Scientist: The target is an Hpt domain-containing protein from Sphingomonas, possibly just one domain of it: MATAYRQDDENDMAAATRLCGRIAVLEADLPTLSLDRLMQRVVEIRGTARLHGLSAVVGIAAELATAIGRDGRAALIRPYLAGLREACGCAPGDDHAVHALLASISVRFAD

The starting design is a 66-residue minibinder: PSRIYSLMKSVFLLALRAYRKGNKELMKDALEVFQELAKANKDEISDETMKEIIREAVEEFLEEIQ

Modelled complex:
Amino acid sequence: MATAYRQDDENDMAAATRLCGRIAVLEADLPTLSLDRLMQRVVEIRGTARLHGLSAVVGIAAELATAIGRDGRAALIRPYLAGLREACGCAPGDDHAVHALLASISVRFAD
Amino acid sequence: PSRIYSLMKSVFLLALRAYRKGNKELMKDALEVFQELAKANKDEISDETMKEIIREAVEEFLEEIQ
């Protein structure tokens, strides 16, 4: 009986949906969040994603944390957030740049 | 202190707070991010600087729980 796998899948999809909401709130808060609080929110997203086996989300969150450490409030933060939403299964706000970012991260993450 | 210094300290504080709340998974992920940031910024973050960051984070945490 594979009930545990189906329950885990449903729980993981519910977590992905909750992460969509948290990512949307994070994006809305960007103009007012301190950089330290932004980093903490990203680490929390990564941790939740890891707990639920959302590997693409883990990879994108890890890349975002590294980018924040390197560049601070560089413009790339919003593309990473869009990529996180797409990886969680929310509708992306856009377009080719988001898909290119996800493809680039998926290749590195697959290694 | 530099940007990376402050970010690393805040991540270590997150790990300590997670540990206190019993969230061992978040603690582990925060510590992993801490180490990843240190490695990515080796030119700025020596081993001595990393120890100082940890000391400051622990001091802040201990004041917080007093």

How does it sit?

Colleague: Its first two helices lie against a mostly helical patch. On helix 1, L7 nestles against the target's L35, M39 and I68, while L14 meets Q40, V43 and E44. Helix 2 faces the target's R46 and R50 with the acidic D29, E32 and E36. All structures and effects on binding here are computed estimates, untested by experiment.

Scientist: The first round changes the binder from L to I at position 7. What happens?

Colleague: Predicted affinity falls sharply. L7 lies against the target's L35, M39 and I68, whereas the I7 variant has no reliable bound arrangement. Isoleucine is just as nonpolar but branches nearer the backbone, a shape this parent may accommodate poorly. The starting design stays.

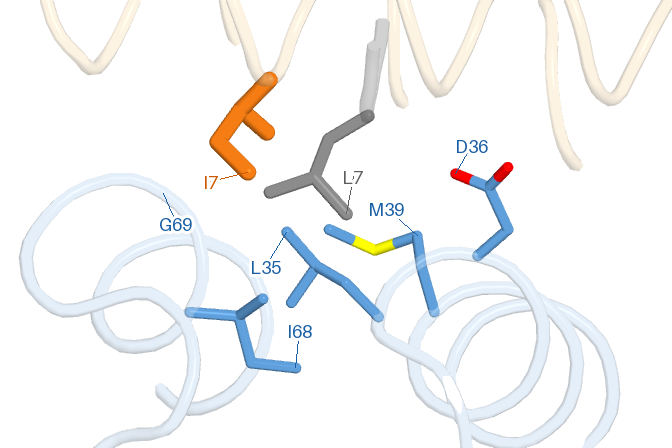
L to I at position 7 near the target's L35, M39 and I68, with the old side chain gray, the new one orange and target residues blue. These views use one predicted model apiece and draw its polar contacts as dashes; the description keeps to bonds found in a majority of the models.

Scientist: And S to A at position 10?

Colleague: That scores above the parent and is carried forward. Both residues, on helix 1, touch the target's D36 and Q40 and hydrogen-bond to Q40 through the backbone. With contacts unchanged, the gain may reflect alanine's preference for helices, or the removal of a hydroxyl that is costly to bury.

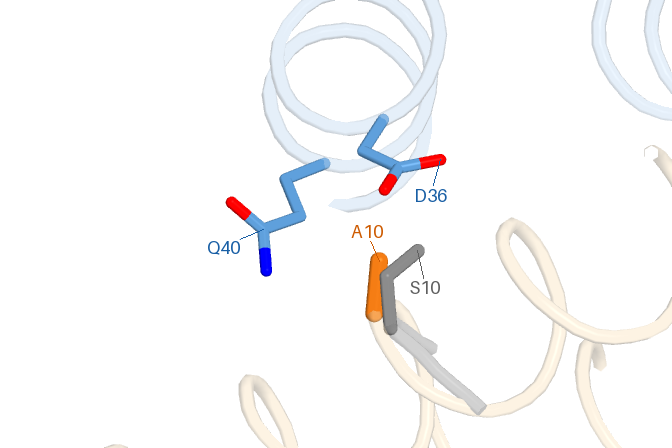
S to A at position 10, beside the target's D36 and Q40.

Scientist: What about A to Y at position 30?

Colleague: Predicted affinity is essentially unchanged. On helix 2, A30 only grazes the target's V43, while tyrosine reaches Q40 and V43 and hydrogen-bonds to E44. However, the binder's S6 loses its hydrogen bond to D36, and A10 loses its hold on Q40. Gains and losses seem to cancel, and A30 stays.

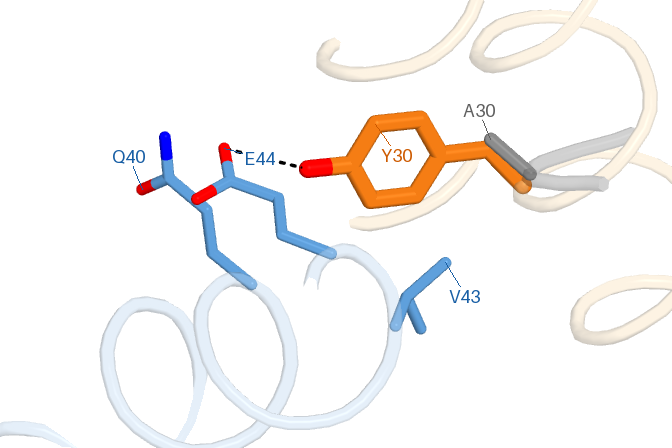
A to Y at position 30, with the target's Q40, V43 and E44.

Scientist: How does L to I at position 7 fare with A10 in place?

Colleague: It scores far below the parent. Leucine's contacts with the target's L35, M39 and I68 again give way to an uncertain placement, so alanine nearby does not compensate.

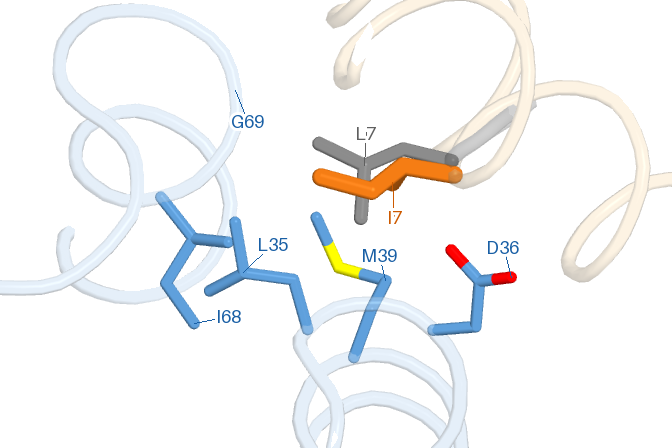
L to I at position 7, near the target's L35, M39 and I68.

Scientist: Next is L to F at position 37.

Colleague: The substitution is computed to be strongly unfavorable. L37, on helix 2, rests on the target's M39. Phenylalanine keeps that contact and adds A65 and G69, but the binder's V11 loses touch with M39. The ring may crowd its neighbors, so touching more of the target need not help. L37 remains.

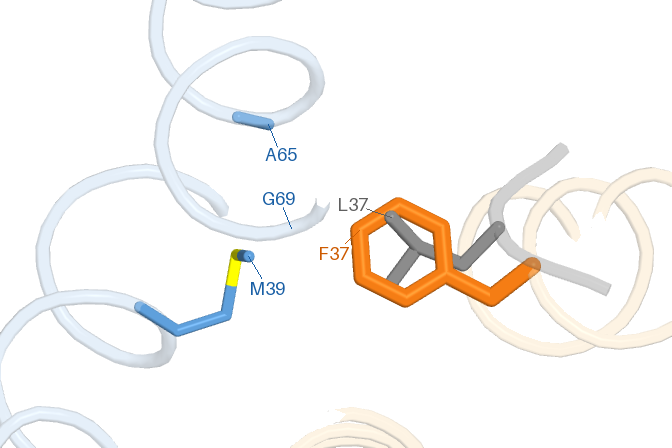
L to F at position 37, with the target's M39, A65 and G69.

Scientist: What does L to K at position 31 do?

Colleague: Predicted affinity drops steeply, and it is dropped. L31, on helix 2, has no lasting contact with the target, yet the lysine variant cannot be placed with confidence. Perhaps leucine supports the binder's own fold in a way a charged side chain cannot.

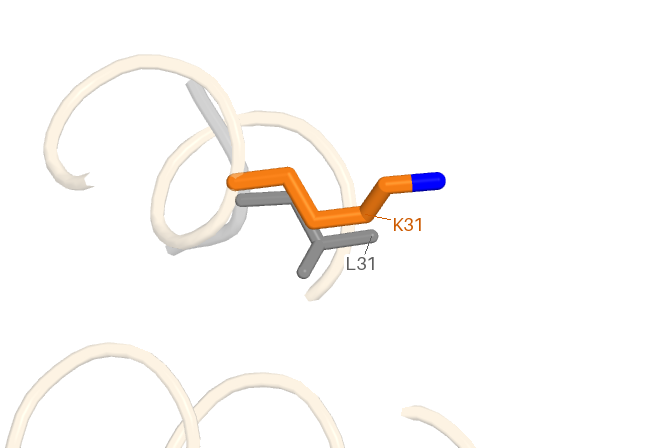
L to K at position 31, with no target residue close enough to show.

Scientist: And L to I at position 14?

Colleague: It lands far below the parent in predicted affinity. Leucine spans the target's Q40, V43 and E44, while isoleucine leaves no dependable model of the complex. Its branching may suit the helix or this surface less well, so L14 is kept.

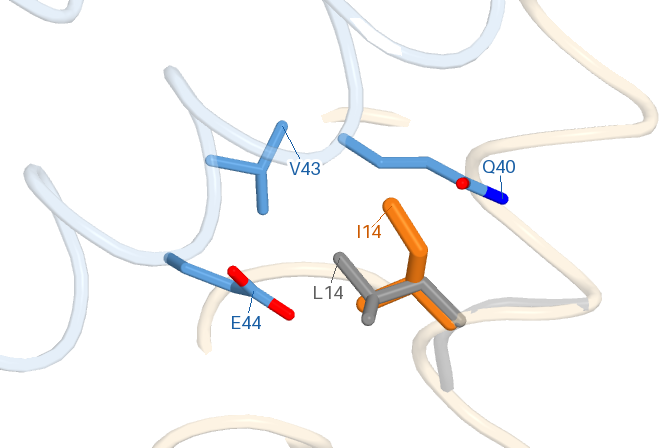
L to I at position 14, laid onto the parent's pose beside the target's Q40, V43 and E44.

Scientist: How about E to N at position 25?

Colleague: Predicted affinity rises, making this the new parent. E25, on helix 2, leans on the target's L51, which the shorter asparagine only brushes. Lighter contact does not explain the gain, though removing a charge beside a nonpolar residue might.

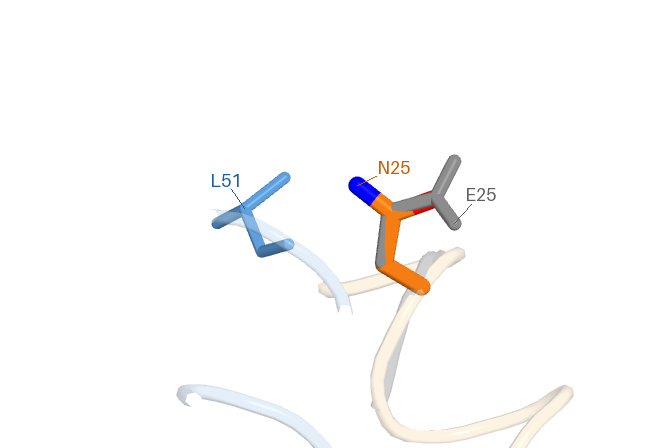
E to N at position 25, next to the target's L51.

Scientist: Now L to I at position 7, on the parent carrying A10 and N25?

Colleague: It is computed to be very unfavorable here too. Leucine sits against the target's L35, M39 and I68, but the isoleucine variant finds no convincing fit. This parent keeps L7.

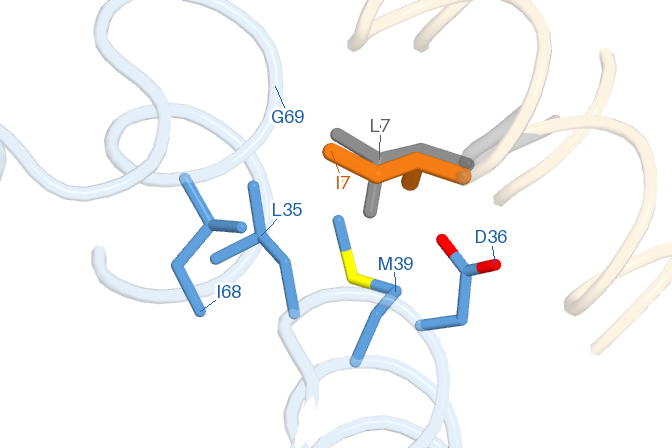
L to I at position 7, alongside the target's L35, M39 and I68.

Scientist: This round combines F to Y at position 12, V to T at position 33 and K to E at position 39.

Colleague: Together they score level with the parent, which stays. The binder's positions 12 and 39 make no stable target contact before or after. V33, on helix 2, touches the target's V43 and R46; threonine, similar in shape but polar, keeps V43 and hydrogen-bonds to R46. The binder's D29 also gains a salt bridge to R46, and N25 settles against L51. These additions bring no net benefit, and the individual effects cannot be separated.

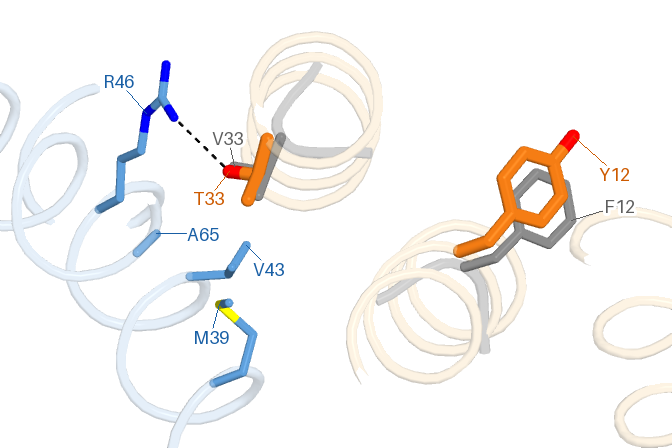
V to T at position 33 and F to Y at position 12, with the target's M39, V43, R46 and A65.

Scientist: What about L to Y at position 7?

Colleague: Predicted affinity plunges, and the parent stands. With tyrosine, the bound position becomes uncertain. A large ring tipped with a hydroxyl is plausibly too bulky and polar for the spot leucine occupies among the target's L35, M39 and I68.

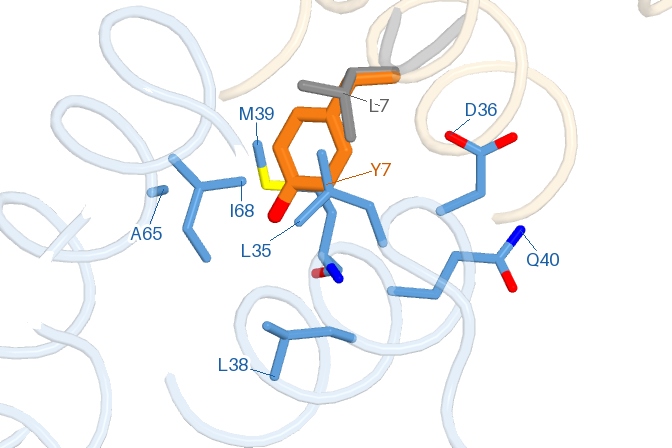
L to Y at position 7, laid onto the parent's pose near the target's L35, M39 and I68.

Scientist: And L to F at position 16?

Colleague: That scores below the parent and is set aside. Neither side chain at this helix 1 position engages the target consistently, so the interface contacts offer no explanation.

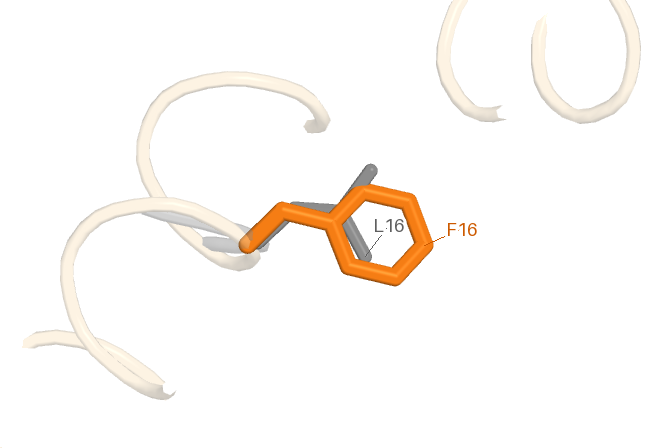
L to F at position 16, with no target residue near enough to draw.

Scientist: How does R to Y at position 3 turn out?

Colleague: Predicted affinity falls. Early in helix 1, R3 touches the target's L35, D71 and G72 and hydrogen-bonds to the R70 backbone. Tyrosine gives up D71 but adds hydrogen bonds to the backbones of G69 and G72. Elsewhere, the binder's L7, D29 and V33 gain contacts, while I4 leaves the target's G69, V11 leaves M39 and E32 loses its salt bridge to R50. That reshuffling may cost more than it brings, and R3 is retained.

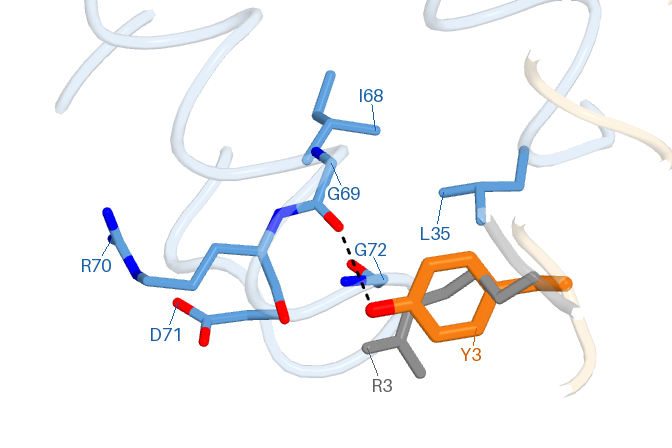
R to Y at position 3, with the target's L35, G69, R70, D71 and G72.

Scientist: Next come L to F at position 7, L to M at position 13 and L to I at position 14.

Colleague: The set is computed to be highly unfavorable and is discarded. No trustworthy complex emerges. L13 has no regular target contact, but L7 and L14 hold helix 1 against the target around M39 and V43. Isoleucine at 14 already fares badly alone, so the loss says little about the other two.

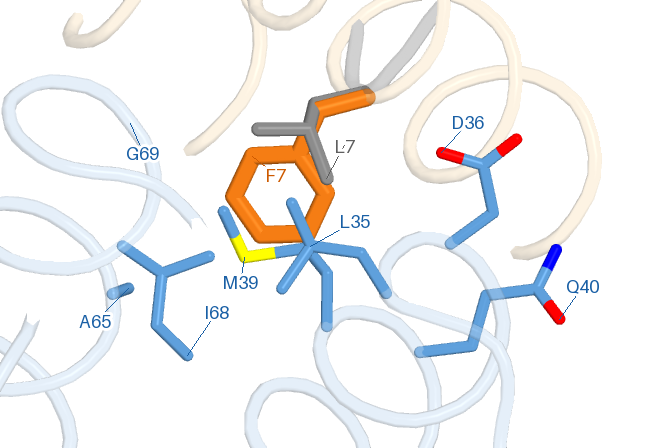
L to F at position 7, laid onto the parent's pose near the target's L35, M39 and I68.

Scientist: What of A to G at position 10, D to Q at position 29 and L to K at position 37?

Colleague: They score well below the parent, by a wide margin, and none is kept. The variant's placement is unresolved. Glycine could loosen the helix beside the target's D36 and Q40, glutamine lacks the charge for D29's salt bridge to R50, and lysine puts a charge where L37 meets nonpolar M39. Any of these could contribute.

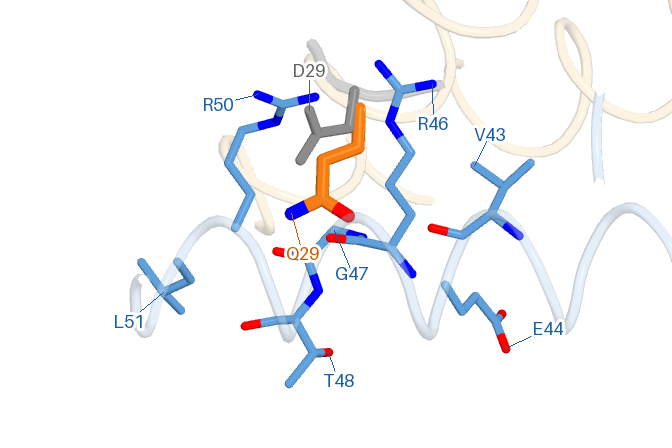
D to Q at position 29, laid onto the parent's pose near the target's R46, G47 and R50.

Scientist: And L to I at position 7, with D to E at position 29 and V to K at position 58?

Colleague: Predicted affinity rises, and all three enter the parent. D29 touches the target's G47 and pairs with R50; the longer glutamate keeps those partners and also forms a salt bridge with R46. I7 retains L35 and M39, loses I68 and gains a backbone hydrogen bond to D36. Position 58, on helix 3, stays clear of the interface. The binder's N25 now rests on L51 and hydrogen-bonds to the G47 backbone, while R3 leaves D71 and V11 leaves M39.

Since I7 alone is so unfavorable on the same parent, its effect depends on its company. Firmer anchoring by E29 is a plausible reason, but no variant separates it from K58.

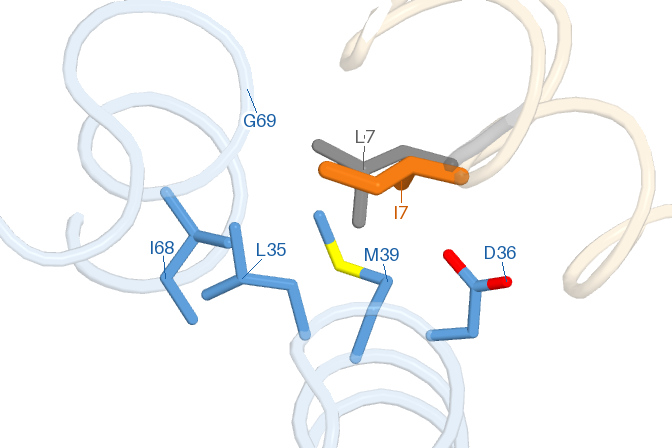
L to I at position 7, shown with the target's L35, D36, M39 and I68.

Scientist: Then E to V at position 29?

Colleague: Predicted affinity falls a long way, so E29 stays. Glutamate lies along the target's G47 and bridges R46 and R50. Short, uncharged valine cannot pair with arginines, which probably explains why the variant has no well-defined bound position.

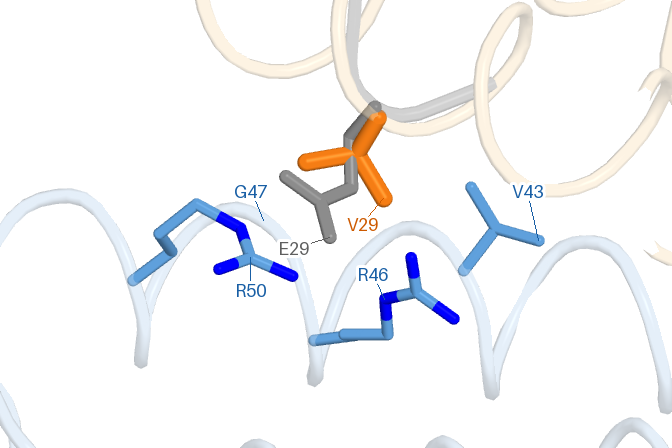
E to V at position 29, laid onto the parent's pose near the target's R46, G47 and R50.

Scientist: Which design comes out best overall?

Colleague: The one carrying I7, A10, N25, E29 and K58. It scores far above the start, with a confidently modeled interface: PSRIYSIMKAVFLLALRAYRKGNKNLMKEALEVFQELAKANKDEISDETMKEIIREAKEEFLEEIQ

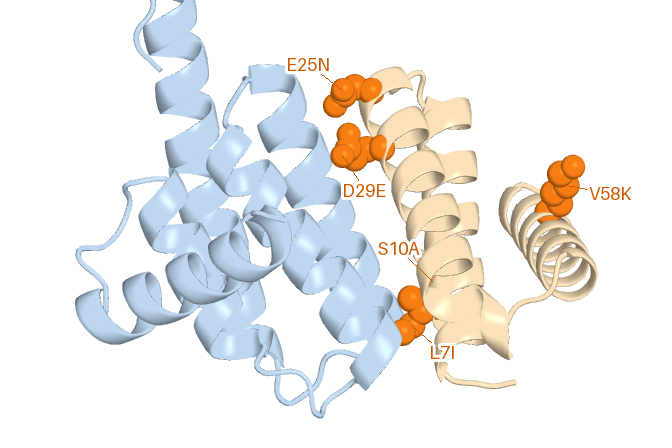
The final complex, with the target pale blue, the binder pale orange and side chains that differ from the start as orange spheres.

Scientist: So what does this target want from a binder?

Colleague: The predictions favor nonpolar, non-aromatic side chains over the target's L35, M39 and V43. That means leucine at binder positions 14 and 37, supported by L26 and V33. Position 7 prefers leucine when changed alone, with isoleucine succeeding only alongside E29 and K58. They also favor acids facing the target's R46 and R50: E29 reaches both, and E32 and E36 pair with R46. Around these, alanine suits position 10, neutral asparagine suits 25, and arginine is preferred to tyrosine at 3.

They argue against tyrosine at 7, phenylalanine at 37, isoleucine at 14 and losing the acid at 29. Away from the interface, lysine at 31 and phenylalanine at 16 are also unfavorable. Extra contacts alone do not ensure higher predicted affinity, especially when they come at the expense of existing ones.